Student: A phenylalanine juts from a helix of the target, an HNH domain-containing protein from Flavobacterium, and a 92-residue minibinder closes around it.

The target: MIWDIVVKDAHKLSQEKNYRDCKPELAIEAGYKCVYCCIHESRFGGIRNFHVEHFKPKSKFPNLINTYSNLFYSCSICNCFKGNDWPNNHSDKFDKPFYPNPLLINYFDYISVNPSTGFILGKTVTTNYIIEKLYLNRPQLVNERRFYQLMNQLTKNLNCLRELEEKLQKLPKEKKAEIFDSFLETATSVRRITQLQVKLQSISPYTIPQISK

The starting binder: MKEYLKLLNKQNRKDLIAAARRYDKKDAEKLSLHAQVKEAIRRLRAGDKEALDEFHRLADQFKVVFKQAFPLALRILSMIFVYNNEIHRKAF

This is the structural model for those sequences.
């Protein structure tokens, strides 16, 4: 799960359009991922669990309700936790609570991801505030980041198996046993990674915040 | 897994249990072959040259069973992705 800058066509930046009609277009432009947490909609119930996000909240910026450059794609959890929060305007030093504009700032540049746990930490006061306010270390997201990390490891091990099988094909029969231990060890790693992925994804939906009671 | 199954409808629970049993059977065959291949390798390293044919037979069998077991695990994961998407859709 990797944040990236949201790109809007230049002619859309000043466009005024009923925000209620924008969700499909915003989804495509966002690569179907939440602007704040990067979860893909296919991992969270699809487009019905996502919202048109008013970056500058409509209760505080009513003139921007239908301004396309202020509209983004957000999962229901991030949208709910942000609500109308707007503690400060942009600060170039990132030394106070505020939301960087996703058109201009790649959040990934200001967030560190623990490569073994999937927990994130802000590199700045600003990004630590956002991580806390939007609960970006919620169990759901930590598990998604671990799953992504494990998928990368699985791919590396599968490539290793393919290379070992190619080497085995070229070796004389009497020499194949010399490297087959490596094939067995790599196959064991593939098994363990795959079983952990199944476990992570089958633990419980209760690892995400409940929205309704 | 038992807690997860409680979240599924009857058909999805039945399908996942069946997929898990099929995987578990192939995984057990793979683990048994793994142990037998390791023993054949040990014999070869100890100088028992007569283990060479047995090593190749077992190694070929291991590769076949591994190629059968791994897709079964991926199928379980794919099923869980579909089911999790349904669970999240109902929650919101």
């Amino acid at each position: 799960m990797i944040w990236d800058i949201v790109v809007k066509d230049a002619h859309k930046l000043s466009q005024e359009k009923n925000y209620r009609d924008c969700k499909p277009e915003l989804a495509i432009e966002a690569g179907y991922k939440c602007v704040y947490c990067c979860i893909h909609e296919s991992r969270f119930g699809g487009i019905r669990n996502f919202h048109v996000e008013h970056f500058k909240p409509k209760s505080k910026f009513p003139n921007l309700i239908n301004t396309y450059s202020n509209l983004f794609y957000s999962c229901s959890i991030c949208n709910c936790f942000k609500g109308n929060d707007w503690p400060n305007n942009h600060s170039d030093k990132f030394d106070k609570p505020f939301y960087p504009n996703p058109l201009l700032i790649n959040y990934f540049d200001y967030i560190s991801v623990n490569p073994s746990t999937g927990f994130i930490l802000g590199k700045t006061v600003t990004t630590n505030y956002i991580i806390e306010k939007l609960y970006l270390n919620r169990p759901q997201l930590v598990n998604e980041r671990r799953f992504y990390q494990l998928m990368n490891q699985l791919t590396k091990n599968l490539n290793c198996l393919r290379e070992l099988e190619e080497k085995l094909q070229k070796l004389p029969k009497e020499k194949k046993a010399e490297i087959f231990d490596s094939f067995l060890e790599t196959a064991t790693s593939v098994r363990r990674i795959t079983q952990l992925q199944v476990k992570l994804q089958s633990i419980s939906p209760y690892t995400i915040p409940q929205i309704s009671k | 897994m038992k807690e997860y199954l409680k979240l599924l409808n009857k058909q999805n629970r039945k399908d996942l249990i069946a997929a898990a049993r099929r995987y578990d059977k192939k995984d057990a065959e793979k683990l048994s072959l793994h142990a037998q291949v390791k023993e054949a390798i040990r014999r070869l390293r100890a100088g028992d040259k007569e283990a060479l044919d047995e090593f190749h037979r077992l190694a070929d069998q291991f590769k076949v069973v591994f190629k059968q077991a791994f897709p079964l695990a991926l199928r379980i994961l794919s099923m869980i992705f579909v089911y999790n998407n349904e669970i999240h859709r109902k929650a919101f």

Tutor: That is the target's Phe180, which meets binder helices 2 and 3. Every structure here, and every gain, loss or tie, is computed rather than measured.

Student: Does the first candidate, A73G, weaken or strengthen the binder's grip?

Tutor: It strengthens the predicted grip. Ala73, in binder helix 3, grazes the target's Thr194 and Val198, while glycine grazes only Thr194. Farther along, binder His88 gains contact with target Ile208. Removing the methyl may let the helix settle differently. A73G is carried forward in the best design so far, the baseline for each new candidate.

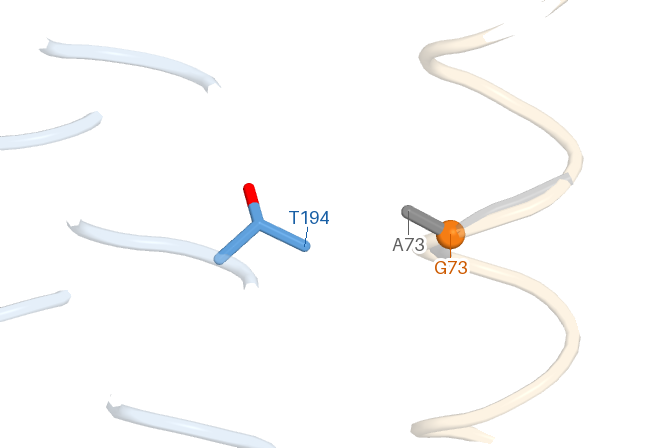
A73G beside target Thr194, with the old side chain gray, the new residue orange and the target blue. Each close-up shows one of several predicted models, with close polar atoms joined by dashes; the discussion ignores those that don't recur across predictions.

Student: How does K49E alter the interaction?

Tutor: The modelled interaction is greatly diminished. Lys49, in binder helix 3, has no lasting target contact, yet reversing its charge leaves the binder without a reliable placement. The contacts don't explain why.

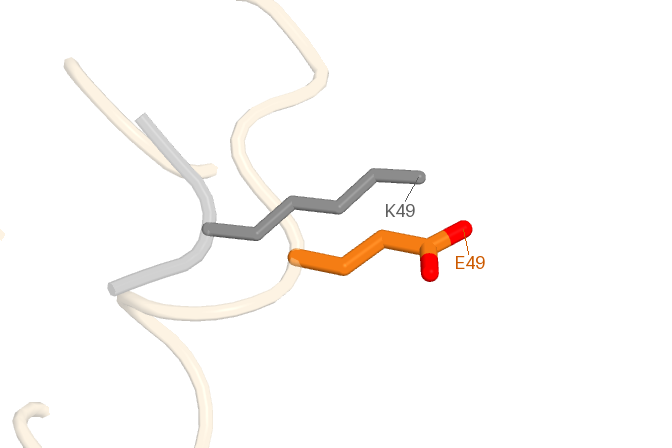
K49E, with no target residue near enough to draw.

Student: Tell me whether N85G affects binding.

Tutor: It seems to: predicted binding weakens. Asn85, late in binder helix 3, rests against the target's Ser42 and Gly45 and hydrogen-bonds to the backbone of Gly45 and Gly46. Glycine offers just a backbone bond to target Asn49, and the binder loses packing on target Ile208. The amide probably helps fasten this end.

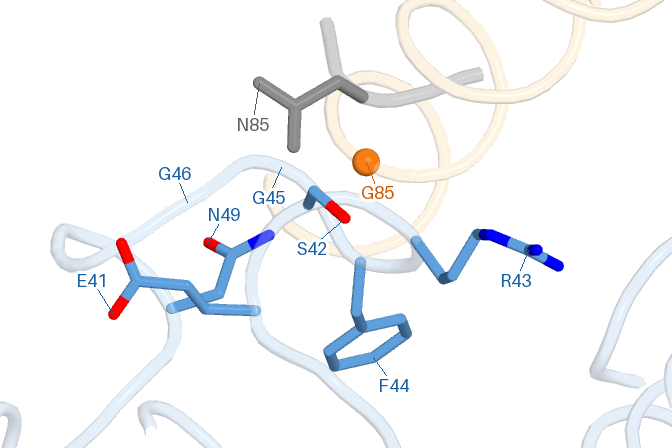
N85G among target Ser42, Gly45, Gly46 and Asn49.

Student: Does R89E loosen or tighten the grip?

Tutor: It loosens the computed grip considerably. Arg89, ending binder helix 3, lies against the target's Gly45 and Arg48. Glutamate might seem a natural partner for Arg48, but it keeps no regular contact, and binder His88 loses its backbone bond to target Asn49. Packing apparently matters more here than pairing charges.

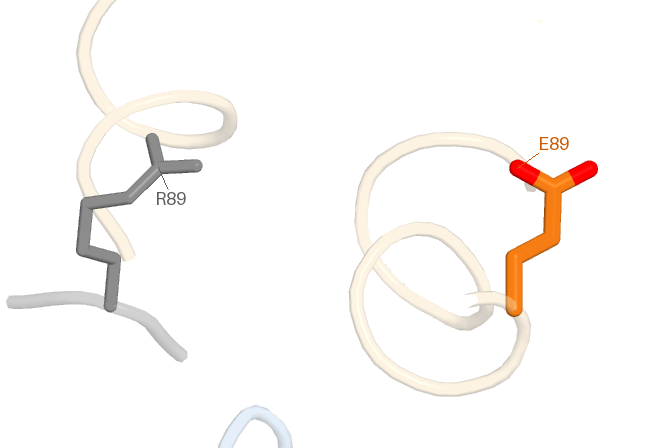
R89E, with the old binder laid onto the new pose.

Student: State how A59V changes the interaction.

Tutor: It is predicted to be much diminished. Ala59, in binder helix 3, sits against target Phe180, and with valine no convincing complex emerges. A branched side chain probably crowds the ring, and valine also suits helices less well.

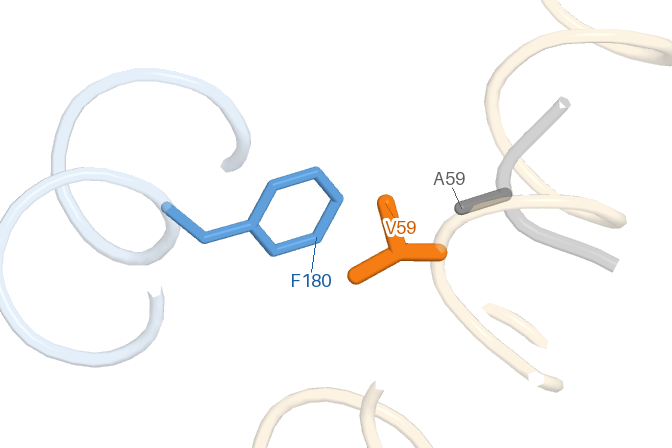
A59V beside target Phe180.

Student: Do F62I and R89A together affect binding?

Tutor: They seem to: modelled binding falls sharply. Phe62, in binder helix 3, nestles among the target's Phe180, Phe183, Leu184 and Ala187, a hydrophobic patch suited to a broad ring. With both that ring and the binder's Arg89 packing gone, the placement is uncertain. Neither mutation can be blamed alone.

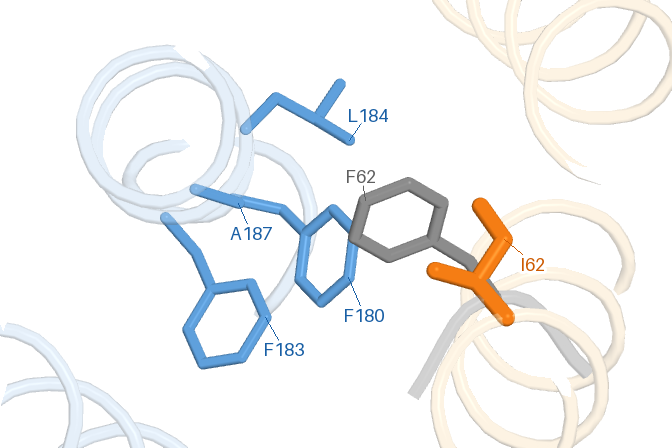
F62I laid onto the earlier pose, by target Phe180, Phe183, Leu184 and Ala187.

Student: Is the grip weaker or stronger with D27W?

Tutor: Neither, the predicted grip is essentially unchanged. Asp27, in binder helix 2, forms a salt bridge with target Arg191 and lies against it. Tryptophan keeps only the packing, and polar links to target Gln195 and Glu165 disappear elsewhere. Its broad face may compensate, but the mutation isn't kept.

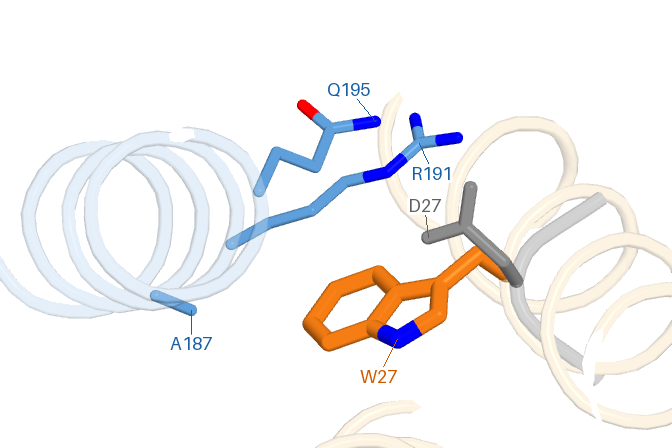
D27W with target Ala187, Arg191 and Gln195.

Student: What does S78A do to the interaction?

Tutor: The computed interaction is severely diminished. Ser78, in binder helix 3, makes no persistent target contact, yet the alanine version finds no dependable position. The interface offers no explanation.

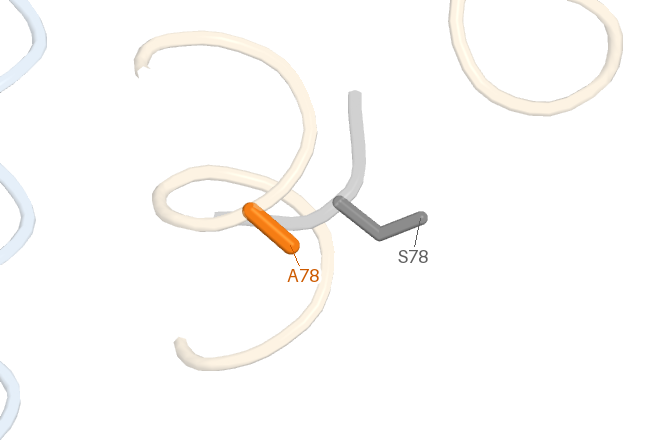
S78A laid onto the earlier pose, with no target residue close enough to draw.

Student: Tell me whether N84L with I87V affects binding.

Tutor: Apparently so: predicted binding is far weaker. In binder helix 3, Asn84 hydrogen-bonds to the backbone of target Gln201, and Ile87 leans on target Pro205. Leucine's side chain cannot make that bond and only brushes Gln201, while the shorter valine loses Pro205. The binder also shifts. Either mutation, or both, could be responsible.

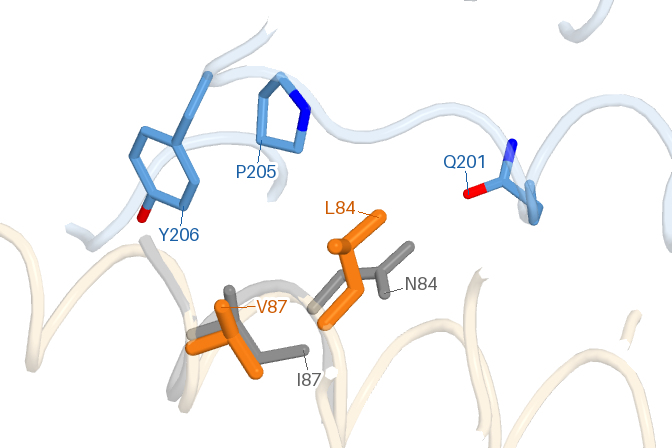
N84L and I87V near target Gln201, Pro205 and Tyr206.

Student: Does K38E weaken or strengthen the grip?

Tutor: It greatly weakens the modelled grip. Lys38, in binder helix 2, forms a salt bridge with target Asp181 and lies along target Leu184. Glutamate yields no trustworthy arrangement, plausibly because attraction to Asp181 turns into repulsion.

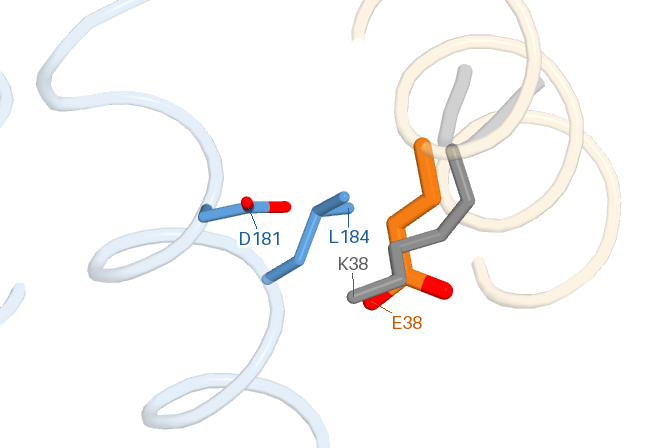
K38E laid onto the earlier pose, by target Asp181 and Leu184.

Student: How do K30R and L31M alter the interaction?

Tutor: They leave the predicted interaction about the same. In binder helix 2, methionine rests on target Arg191 as leucine does. Arginine at position 30 adds packing there but retains lysine's like-charge proximity. The chemistry changes little, and neither mutation is retained.

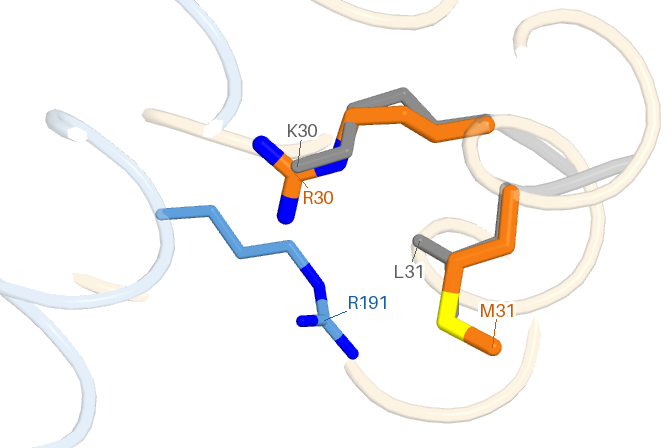
K30R and L31M around target Arg191.

Student: Does R45E affect binding?

Tutor: It seems to: computed binding drops steeply. Arg45, in binder helix 2, also forms a salt bridge with target Asp181, and with glutamate the binder cannot be placed reliably. As with K38E, this suggests Asp181 needs positive neighbors.

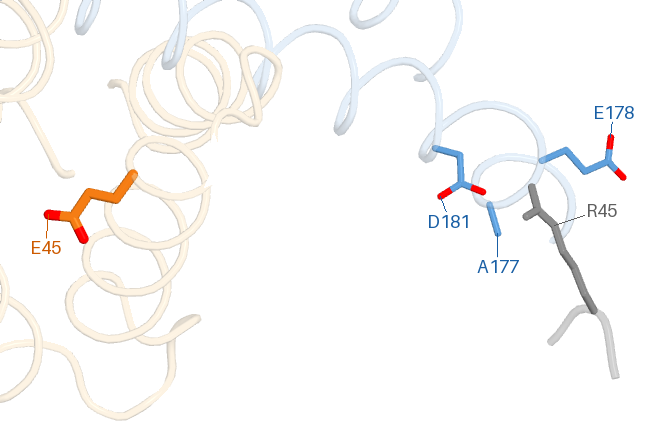
R45E laid onto the earlier pose, by target Ala177, Glu178 and Asp181.

Student: Do A20Q and H88Y loosen or tighten the grip?

Tutor: They tighten the predicted grip. Position 20, in binder helix 2, has no lasting target contact before or after. In helix 3, Tyr88 keeps histidine's packing on target Phe44 and Ile208 and its backbone bond to Asn49. It also reaches the target's Arg43 and Pro205 and hydrogen-bonds to Ser204. The larger, hydroxyl-bearing ring is a plausible cause, though no candidate isolates it. Both mutations join A73G in the best design so far.

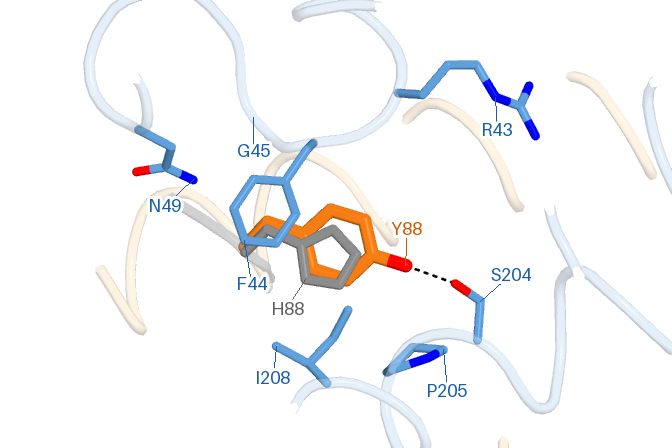
H88Y among target Arg43, Phe44, Asn49, Ser204, Pro205 and Ile208.

Student: State how F66M with R89T alters the interaction.

Tutor: The modelled interaction is diminished. Phe66, in binder helix 3, contacts the target's Leu161, Ala187 and Val190, whereas methionine lies against Phe183 instead. Binder Thr89 still touches target Arg48 and bonds to the Gly45 backbone. Helix 1 contacts also rearrange. Leaving the ring's hydrophobic spot may be costly, but the mutations' effects can't be separated.

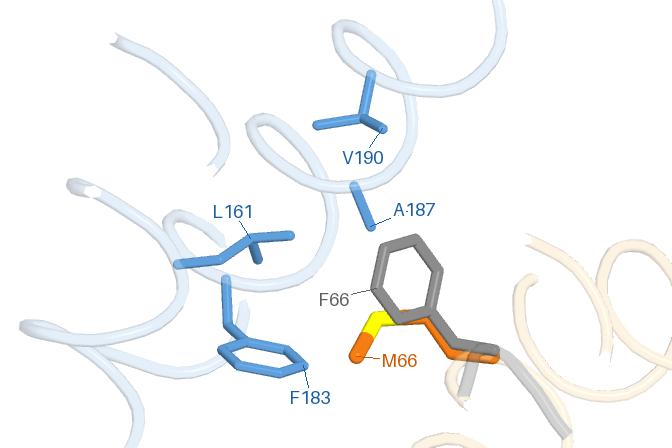
F66M with target Leu161, Phe183, Ala187 and Val190.

Student: Tell me whether H34F affects binding.

Tutor: It doesn't appear to in the predictions. Either ring at this position in binder helix 2 rests on target Leu184, suggesting histidine's polar atoms add little. The histidine stays.

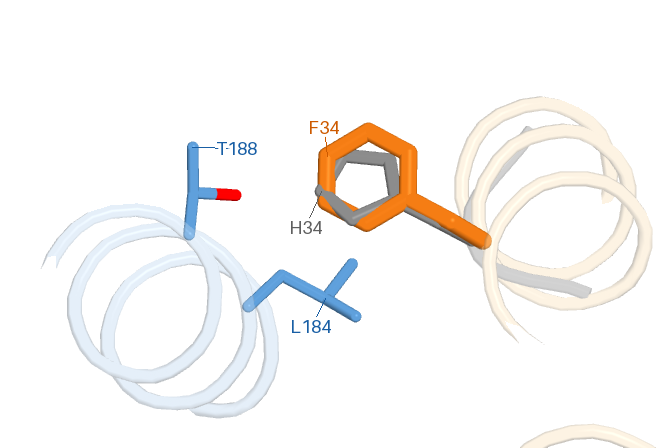
H34F beside target Leu184 and Thr188.

Student: Is the grip weaker or stronger with Y23I?

Tutor: It is expected to be much weaker. Tyr23, in binder helix 2, hydrogen-bonds to target Gln195. Isoleucine, shorter and nonpolar, holds no contact, and helix 1 loses contacts with target Ser202, Pro205 and Tyr206. The tyrosine may help position that part of the binder.

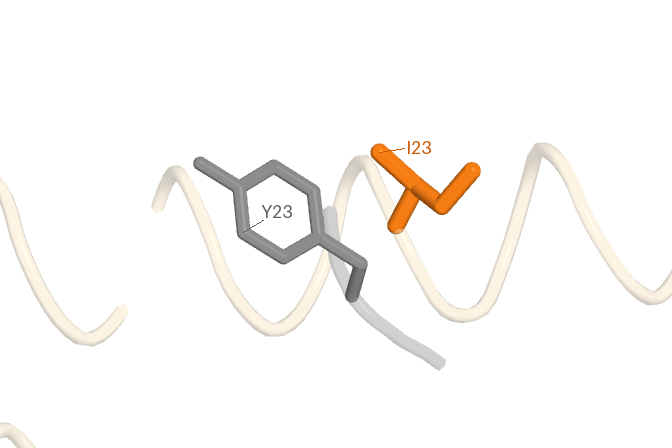
Y23I, with the old binder laid onto the new pose.

Student: How does L74F change the interaction?

Tutor: It leaves the computed interaction essentially unaltered. Leu74, in binder helix 3, only skims target Thr194, while phenylalanine reaches target Met151 and Leu154. The added hydrophobic contact brings no clear benefit, so leucine remains.

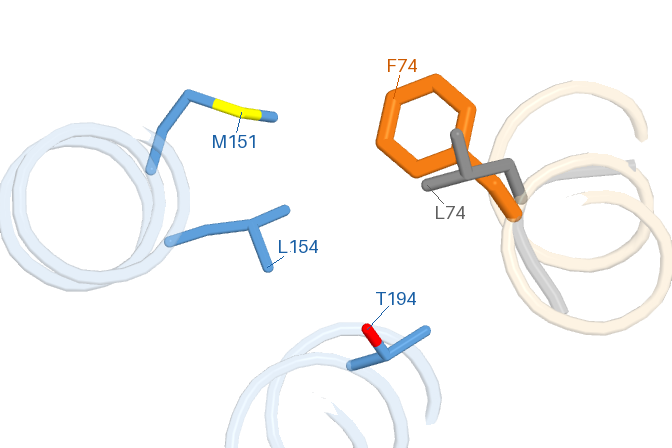
L74F with target Met151, Leu154 and Thr194.

Student: Which design is best overall?

Tutor: The one carrying A20Q, A73G and H88Y, which is predicted to bind far better than the start, with a confidently modelled interface.

Its sequence: MKEYLKLLNKQNRKDLIAAQRRYDKKDAEKLSLHAQVKEAIRRLRAGDKEALDEFHRLADQFKVVFKQAFPLGLRILSMIFVYNNEIYRKAF

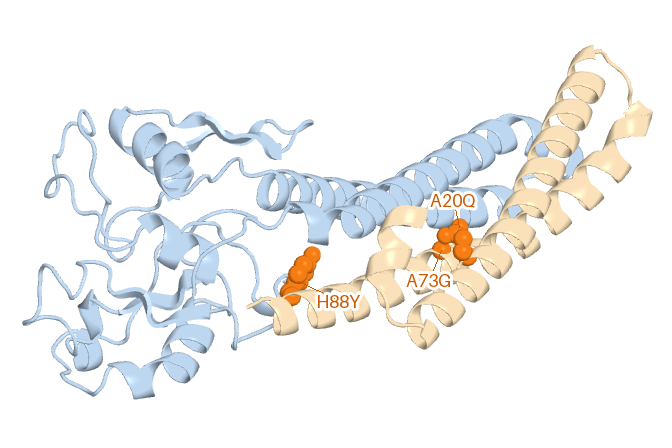
The final complex, target pale blue and binder pale orange, with orange spheres marking A20Q, A73G and H88Y.

Student: What does this target want from a binder?

Tutor: The predictions favor a small alanine at binder position 59 against target Phe180, and positive Lys38 and Arg45 facing target Asp181. They favor glycine at binder position 73, hydrogen bonds from Tyr23 and Asn85, and packing from Arg89. Paired mutations give more tentative support to the binder's Phe62 and Phe66 on the hydrophobic patch, Asn84 and Ile87, and Tyr88 alongside Gln20.

Binder positions 27, 30, 31, 34 and 74 tolerate the mutations tried without clear gain. The predictions argue against glutamate at 38, 45 or 89, extra bulk at 59, and removing the polar groups at 23 or 85. They also favor keeping Lys49 and Ser78, even though neither steadily touches the target.